Q: How does a small helical binder cover a surface where leucines and a tryptophan lie among acidic and basic side chains? It has to shield the greasy parts from water without leaving buried charges unpaired. The target is coatomer subunit zeta, and the binder has 65 residues.

Target sequence: MSPNLSLFSVNALLILGSDGTRIVAKYYVPPHSTSTSQNPYPTLKEQQAFEKGLLGKTVKSTADIILYDNHVVVFRAEGDVVLYVVGGLDENEMMLWQVILGLRDTLQILLKNSVDKRTIIENYDQVALAIEEIVDDGVILETDASAIVQRVSRPPQQDVQLSNIDLSEKGLLNAWEFGKKQLAERLRQGL

Starting binder: SNAMDRIIAQRIREALETILMLEEKIAGLERGSPDYIELKQFYRYFLFLHRQFREAQARRKAAQQ

Backbone model:
């Protein structure tokens, strides 16, 4: 059976420091992938090599799109970081560009216009949640910054465990113990 | 109390470690599989707790000034 790629659009979403540091790296593999050609960067070393070459070709560029290593890469520099969205050669670049714009605009709102390496790291939880609202396992979900910010700013109402959490200090400690116990039990049962 | 400050700081570090471990495990799972769906729920759970602990820490620091 051929892989179903009808909704899969994004192979990677990266935020790299202009100095070469990895800040955020999300690599996505197409559904039902059984081939290394569909997962070309399965290890940290391969990911880092890709990122180093990509940064070298884009850090001082005024362009916003390149072809690199058999991928279409749209990118945008913001202060001391560069945002990247990577798709396949047959992907619609305008869709990938909408992801970049949604990400940039969302980060500007969440980080109060301080989109830089230090602020992203200090607010990793918000940045990671925002990325989860934009792209889910390679599928573009949302690119409207106002909608993304709204979803990141609220407790997730669809997760019963999160909607019932007492936000007092004691409540948070109880939620921690519950979550760690549940995760430990799940991992003990195997993946 | 000073004990609570230390506990919150510890939970922030532990939450981040859990988040990063979950990111690694999720990256190895097939989209839409039961394990993927379940670990993504844990991932969102610990991202939420990390944020809440950071906000609690900030509130305590402001109150100590």
């Amino acid at each position: 059976m051929s892989p179903n790629l009808s909704l899969f659009s994004v192979n990677a979403l990266l935020i790299l420091g202009s100095d070469g540091t990895r800040i955020v790296a999300k690599y996505y593999v197409p559904p039902h992938s059984t081939s290394t050609s569909q997962n070309p960067y399965p290890t940290l070393k391969e990911q880092q090599a890709f990122e180093k070459g990509l940064l070298g070709k884009t850090v001082k560029s005024t362009a916003d799109i390149i072809l690199y290593d058999n991928h279409v890469v749209v990118f945008r520099a913001e202060g001391d970081v560069v945002l990247y969205v990577v798709g396949g050669l047959d992907e619609n670049e305008m869709m990938l560009w909408q992801v970049i714009l949604g990400l940039r605009d969302t980060l500007q709102i969440l980080l109060k216009n301080s989109v830089d390496k230090r602020t992203i790291i200090e607010n990793y939880d918000q940045v990671a949640l925002a990325i989860e609202e934009i792209v889910d396992d390679g599928v573009i979900l949302e690119t409207d910054a106002s909608a993304i910010v709204q979803r990141v700013s609220r407790p997730p109402q669809q997760d019963v465990q999160l909607s019932n959490i007492d936000l007092s200090e004691k409540g948070l400690l109880n939620a921690w113990e519950f979550g760690k116990k549940q995760l430990a039990e799940r991992l003990r049962q195997g993946l | 109390s000073n004990a609570m400050d230390r506990i919150i700081a510890q939970r922030i570090r532990e939450a981040l470690e859990t988040i990063l471990m979950l990111e690694e495990k999720i990256a190895g799972l097939e989209r839409g599989s039961p394990d993927y769906i379940e670990l993504k729920q844990f991932y969102r759970y610990f991202l939420f707790l990390h944020r809440q602990f950071r906000e609690a820490q900030a509130r305590r620091k402001a109150a100590q000034q």

A: All structures and binding effects discussed here are computed predictions, and none is an experimental finding. Every edit is in the binder, and each mutant is built on and compared with the reference, meaning the best design so far.

Q: Does binding get worse or better with arginine in place of Lys25?

A: Neither, the predictions say. Lys25, in the first helix, lies against target Leu187 and Leu191. Arginine keeps only Leu187, but binder Glu38 picks up Leu191, which may compensate. The starting design remains the reference.

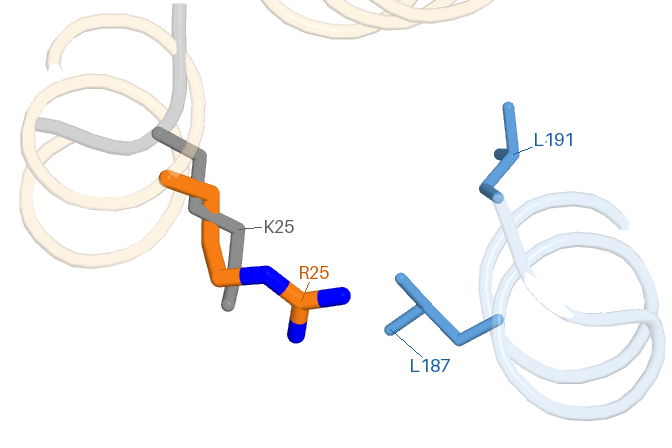
Arginine in place of Lys25 near target Leu187 and Leu191, with the old side chain gray, the new one orange and target residues blue. The close-ups each come from a single predicted structure, whose polar contacts are dashed; some don't hold up in repeat predictions, and the text doesn't count them.

Q: What is the net effect of isoleucine in place of Lys25, asparagine in place of Tyr45 and tyrosine in place of Arg60?

A: No net effect is predicted. In the second helix, Asn45 keeps target Leu162 but loses Ile165, Gly179 and a hydrogen bond to the Ala175 backbone. Tyr60 gives up a salt bridge to target Glu169, and Ile25 loses Leu191. New salt bridges elsewhere may offset this, and the reference stands.

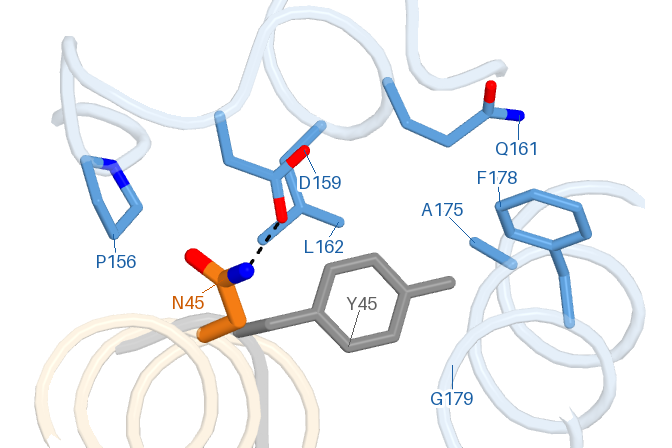
Asparagine in place of Tyr45, with target Leu162, Ala175 and Gly179.

Q: Does histidine in place of Tyr43 raise, lower or preserve binding?

A: It is expected to preserve it, and is not adopted. Tyr43 hydrogen-bonds to target Lys26 and rests against Glu132, whereas the smaller histidine only grazes Glu132. That hydrogen bond appears dispensable.

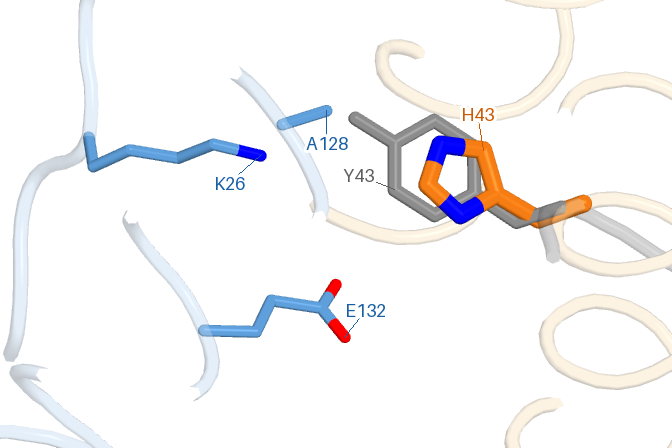
Histidine in place of Tyr43, with target Lys26, Ala128 and Glu132.

Q: Where does a mutant stand with proline in place of Glu30, lysine in place of Arg31 and histidine in place of Tyr43?

A: Level with the reference in predicted binding, so nothing carries forward. In the binder's loop, position 30 has no lasting partner either way, while Lys31 keeps the positive charge and pairs with target Asp136 as well as Asp137. His43 again loses target Lys26.

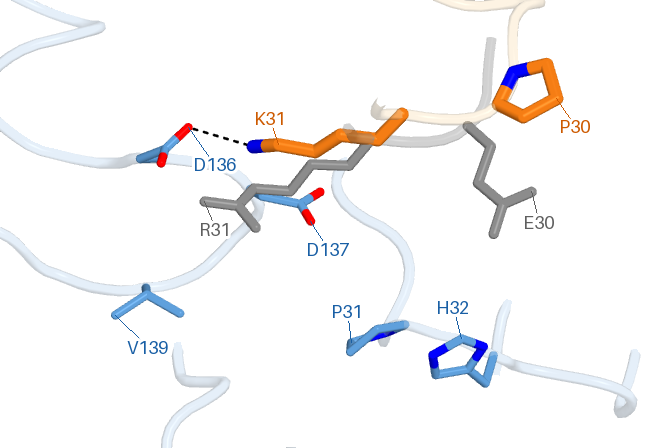
Lysine in place of Arg31 and proline in place of Glu30, near target Asp136 and Asp137.

Q: Is methionine in place of Gln41 affinity-enhancing, affinity-reducing or neutral?

A: Neutral, as modelled, so glutamine stays. Gln41 brushes target Asp159 and methionine brushes Gln161, suggesting a peripheral position where a greasier side chain finds little to cover.

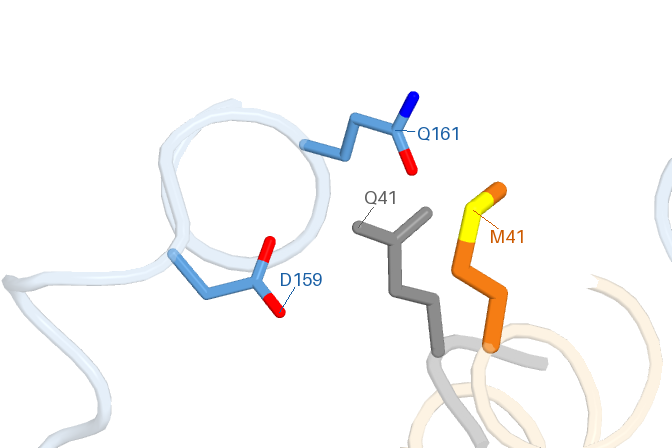
Methionine in place of Gln41, with target Asp159 and Gln161.

Q: Are proline in place of Asp35 and tryptophan in place of Tyr36 together enhancing, neutral or detrimental?

A: Enhancing, by prediction, and this mutant becomes the reference. Early in the second helix, Pro35 stays against target Leu191 but loses the aspartate's salt bridge to Arg186. Tyr36 skims target Asp136 and Asp137, while Trp36 has no settled partner. The contacts do not explain the gain, and neither edit can be credited alone.

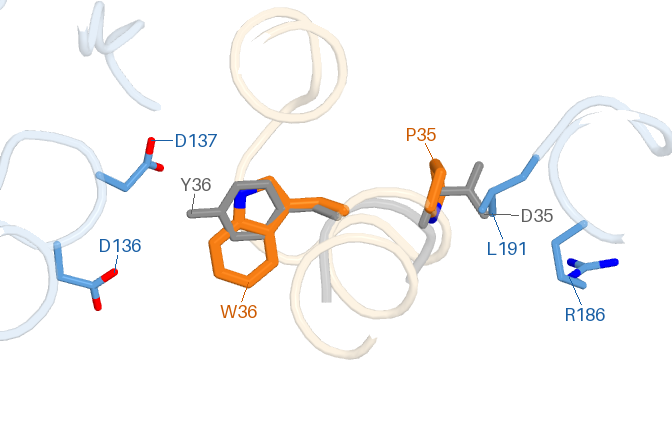
Proline in place of Asp35 and tryptophan in place of Tyr36, with target Asp136, Asp137, Arg186 and Leu191.

Q: Is binding worse or better with histidine in place of Tyr43, lysine in place of Arg44 and glutamate in place of Gln52?

A: Most likely neither, as computed, so the reference holds. His43 loses the bond to target Lys26, while Lys44 gains a salt bridge to Asp159 where arginine makes only glancing contacts. Glu52 lies against target Leu167 and Leu172 just as glutamine does.

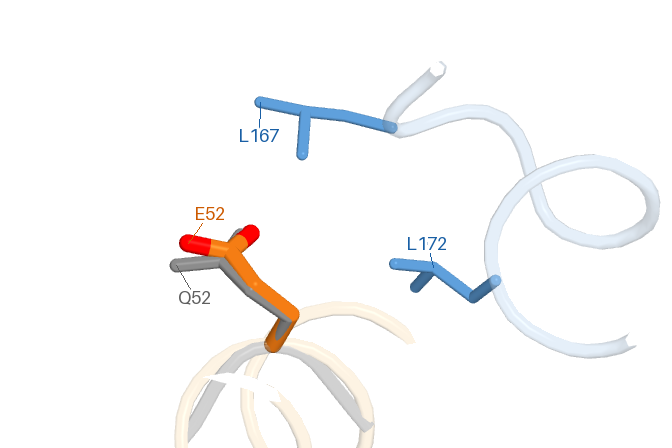
Glutamate in place of Gln52, with target Leu167 and Leu172.

Q: What is the net effect of serine in place of Glu38, asparagine in place of Phe48 and glutamine in place of Arg51?

A: A predicted net loss in binding. Phe48 nestles among target Pro156, Leu162, Ile165 and Leu167, a nonpolar patch that the small, polar asparagine hardly reaches. Ser38 trades a salt bridge with target Arg186 for a hydrogen bond, and Gln51 bonds to Asp125 instead of the Val152 backbone. Losing the ring is a plausible cause, though it is not isolated.

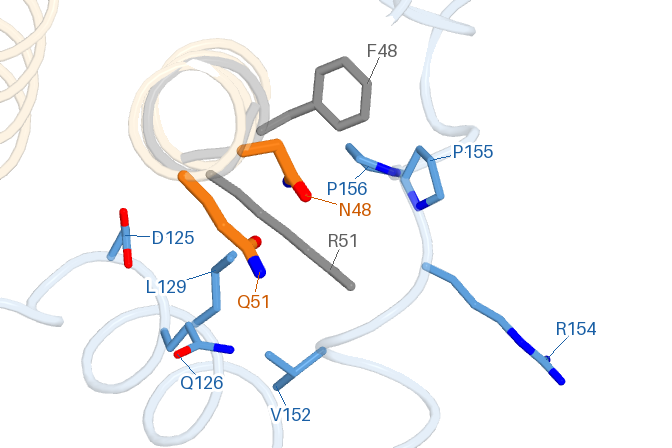
Asparagine in place of Phe48 and glutamine in place of Arg51, with target Asp125, Val152 and Pro156.

Q: Do proline in place of Glu30 and tyrosine in place of Arg31 raise, lower or preserve binding?

A: They lower it in the predictions. In this reference, Arg31 forms a salt bridge with target Asp136. Tyrosine loses that pairing, though it touches the target's Pro31 and Asp137. Position 30 still has no stable contact.

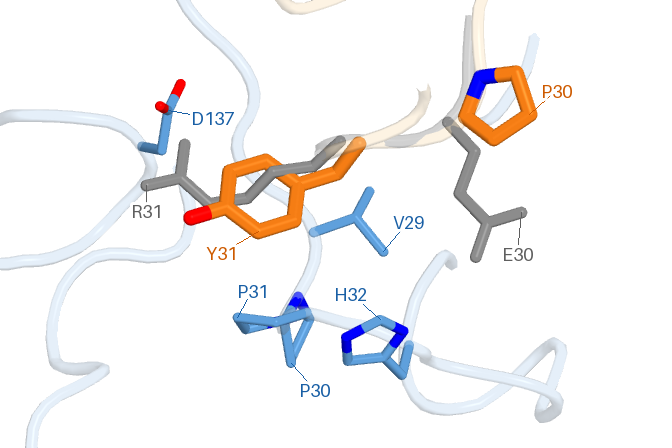
Tyrosine in place of Arg31 and proline in place of Glu30, near target Pro31 and Asp137, with the old binder laid onto the new pose.

Q: Where does a mutant stand with isoleucine in place of both Ala27 and Leu47?

A: Behind the reference in modelled binding. Leu47 fits against target Asp125, Ala128 and Leu129, but isoleucine retains only Leu129. Ile27 adds just a faint touch on target Gln47. Branching nearer the backbone may spoil the fit at position 47, although either edit could be responsible.

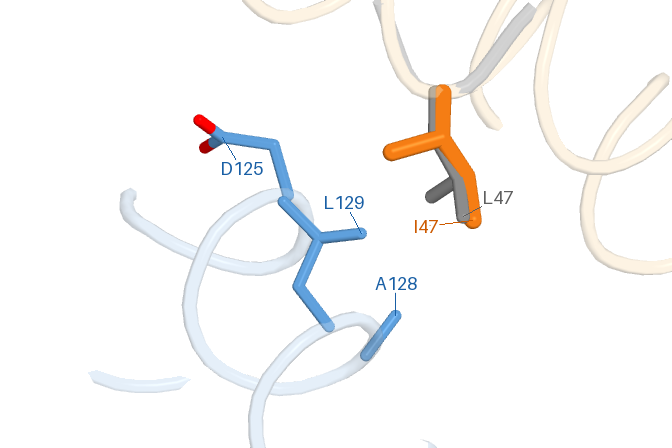
Isoleucine in place of Leu47, with target Asp125, Ala128 and Leu129.

Q: Is tyrosine in place of Arg31, by itself, affinity-enhancing, affinity-reducing or neutral?

A: Affinity-reducing, by prediction, so arginine stays. The salt bridge to target Asp136 disappears again, and the setback needs no help from Pro30. Since lysine is tolerated in an earlier mutant, positive charge seems to be what suits this acidic target loop.

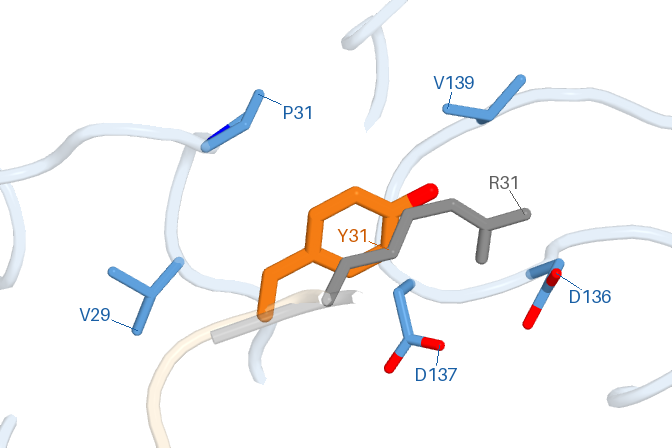
Tyrosine in place of Arg31, with target Pro31, Asp136 and Asp137.

Q: How would you classify the effect on affinity of aspartate in place of Pro35, lysine in place of Arg44 and glutamate in place of Gln52?

A: Enhancing, as computed, and this becomes the reference, with Trp36 retained. Asp35 restores the salt bridge to target Arg186, Lys44 only grazes Leu162, and Glu52 keeps Leu167 and Leu172. Those last two edits give no gain earlier alongside His43, which points toward the restored bridge without isolating it.

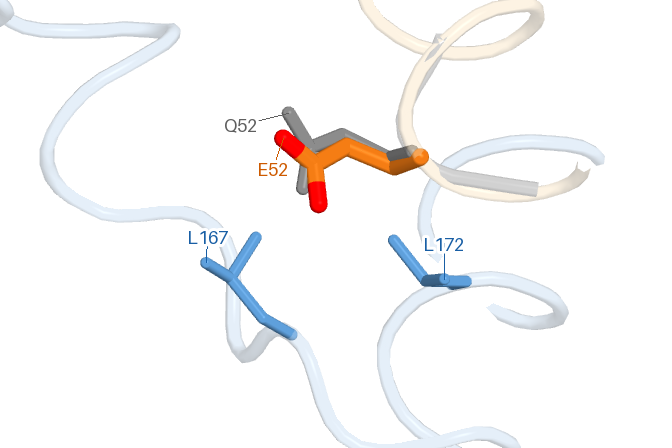
Glutamate in place of Gln52, beside target Leu167 and Leu172.

Q: Does binding get worse or better with asparagine in place of Thr18, serine in place of Glu23 and valine in place of Glu38?

A: Worse, the predictions suggest. Glu23 pairs with target Lys26 and hydrogen-bonds to Tyr124, and the short serine reaches neither. Val38 still touches target Arg186 but cannot pair with its charge, while position 18 stays marginal. The lost acids are the likelier explanation.

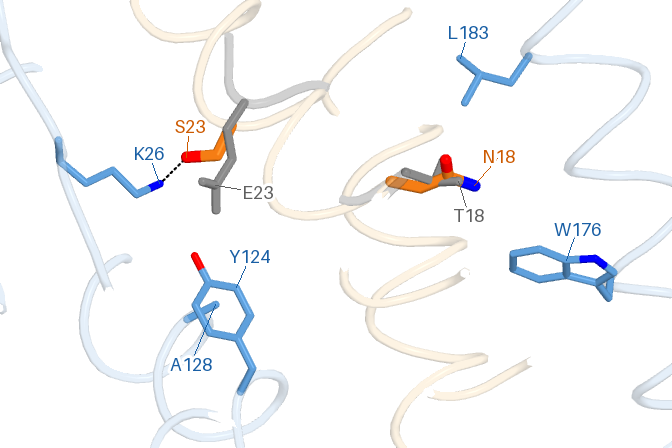
Serine in place of Glu23 and asparagine in place of Thr18, with target Lys26, Tyr124, Trp176 and Leu183.

Q: What is the net effect of tyrosine in place of Arg11, asparagine in place of His50 and leucine in place of Arg54?

A: A large net loss in predicted binding. Tyr11 keeps target Trp176 and adds Leu173, but the salt bridge to Glu177 becomes a hydrogen bond. Leu54 forfeits both a salt bridge to target Asp125 and a hydrogen bond to Asn123. Asn50 preserves histidine's contacts with Asp125, so suspicion falls on removing the arginines that face target acids.

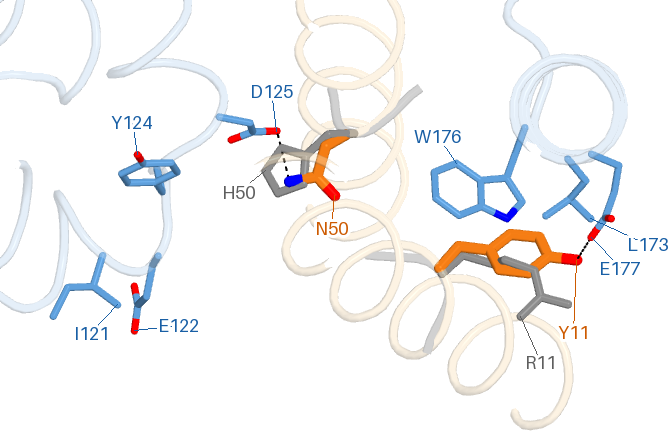
Tyrosine in place of Arg11 and asparagine in place of His50, with target Asp125, Leu173, Trp176 and Glu177.

Q: Is binding raised, lowered or preserved by lysine in place of Glu14, methionine in place of Asp35 and glutamate in place of Arg60?

A: Lowered, as modelled. Arg60 pairs with target Glu169, whereas glutamate sets one negative charge beside another, probably causing repulsion. Met35 touches target Arg186 and Gly190 without a salt bridge, and Lys14 stays against Trp176. Their separate costs are unknown.

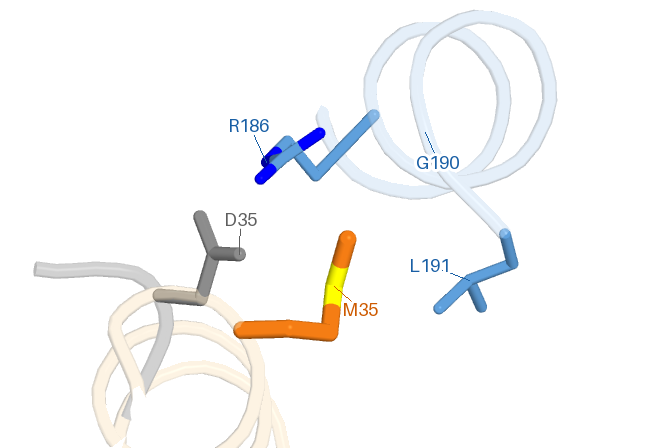
Methionine in place of Asp35, with target Arg186, Gly190 and Leu191.

Q: Where do isoleucine in place of Glu23 and glutamate in place of Phe53 leave the binder?

A: Behind the reference in expected binding. Phe53 covers target Leu172, Leu173 and Trp176, a greasy surface ill suited to a carboxylate, and glutamate merely skims Trp176. Ile23 loses target Lys26 and Tyr124, and binder Met4, Ile7 and Ile8 also shed contacts. Both edits may contribute.

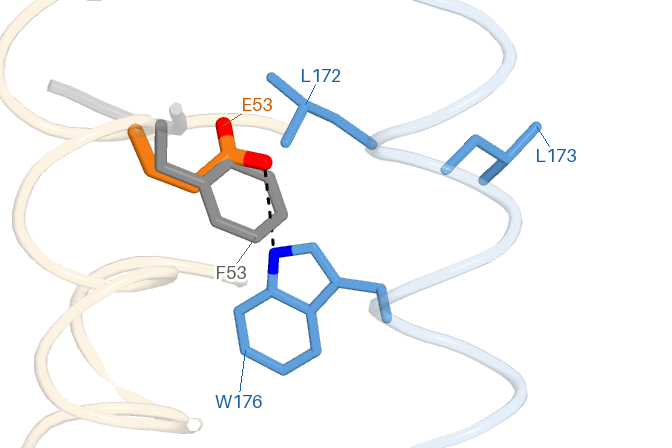
Glutamate in place of Phe53, with target Leu172, Leu173 and Trp176.

Q: Is phenylalanine in place of Arg51 affinity-enhancing, affinity-reducing or neutral?

A: It is predicted to be affinity-enhancing, and the mutant becomes the reference. Arginine forms a salt bridge with target Asp125 and a hydrogen bond to the Val152 backbone. Phenylalanine gives up both and lies against Asp125 and Gln126. Perhaps the ring covers this surface at a lower cost in shedding water, while binder His50 and Arg54 still satisfy Asp125.

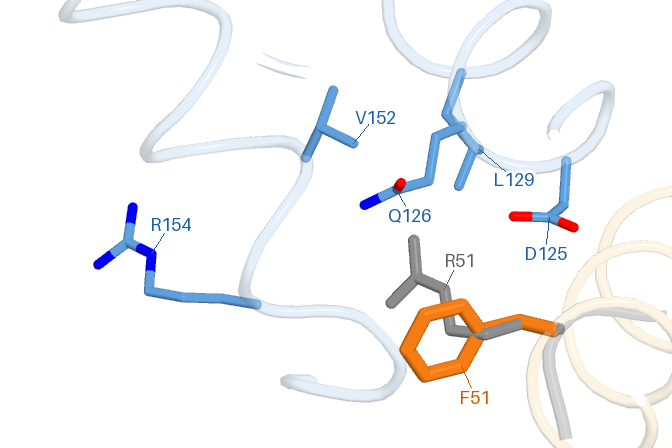
Phenylalanine in place of Arg51, with target Asp125, Gln126 and Val152.

Q: Is aspartate in place of Glu38 enhancing, neutral or detrimental?

A: Neutral in computed affinity, so glutamate stays. The shorter acid loses its close packing with target Arg186 but keeps the salt bridge, suggesting that length matters little while the charge remains.

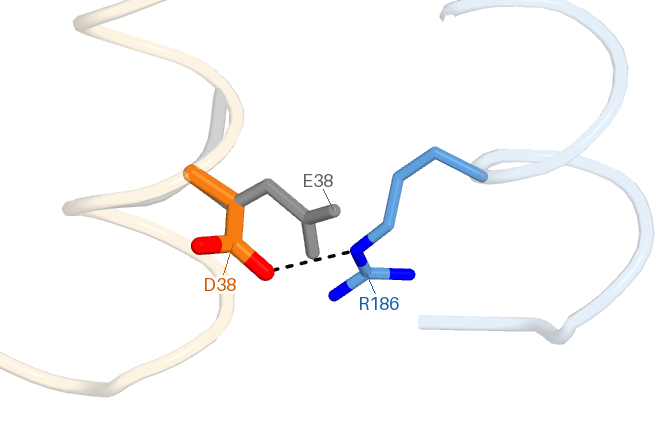
Aspartate in place of Glu38, with target Arg186.

Q: Which design comes out best overall?

A: The one carrying Trp36, Lys44, Phe51 and Glu52, with Asp35 restored. It is predicted to bind far better than the start, and its interface is modelled with confidence.

Final binder: SNAMDRIIAQRIREALETILMLEEKIAGLERGSPDWIELKQFYKYFLFLHFEFREAQARRKAAQQ

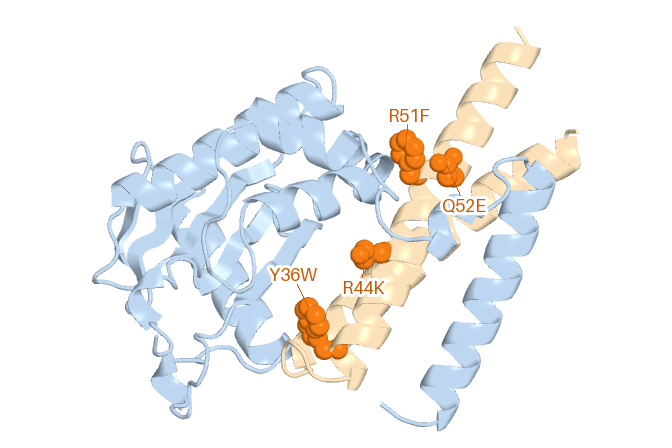
The whole final complex, with the target pale blue, the binder pale orange and side chains that differ from the start as orange spheres.

Q: What does this target want from a binder?

A: The predictions favor a nonpolar face on the second helix: Leu47 against target Leu129, Phe48 in the patch around Leu162, Phe51 over Asp125 and Gln126, and Phe53 on Leu172, Leu173 and Trp176. Binder Phe42, Phe46 and Leu49 extend that face, though no edit tests them.

Around it, they favor complementary charges: positive side chains at binder positions 11, 31, 54 and 60 facing target Glu177, Asp136, Asp125 and Glu169, an acid at 23 facing target Lys26, and acids at 35 and 38 facing Arg186. Single edits support the choices at 31 and 51, while the rest lean mainly on combined edits. Binder positions 25, 41 and 43 appear tolerant. The changes to avoid are polar replacements for Phe48 or Phe53, probably isoleucine at 47, removing the charges at 11, 23, 31 or 54, and placing an acid beside target Glu169.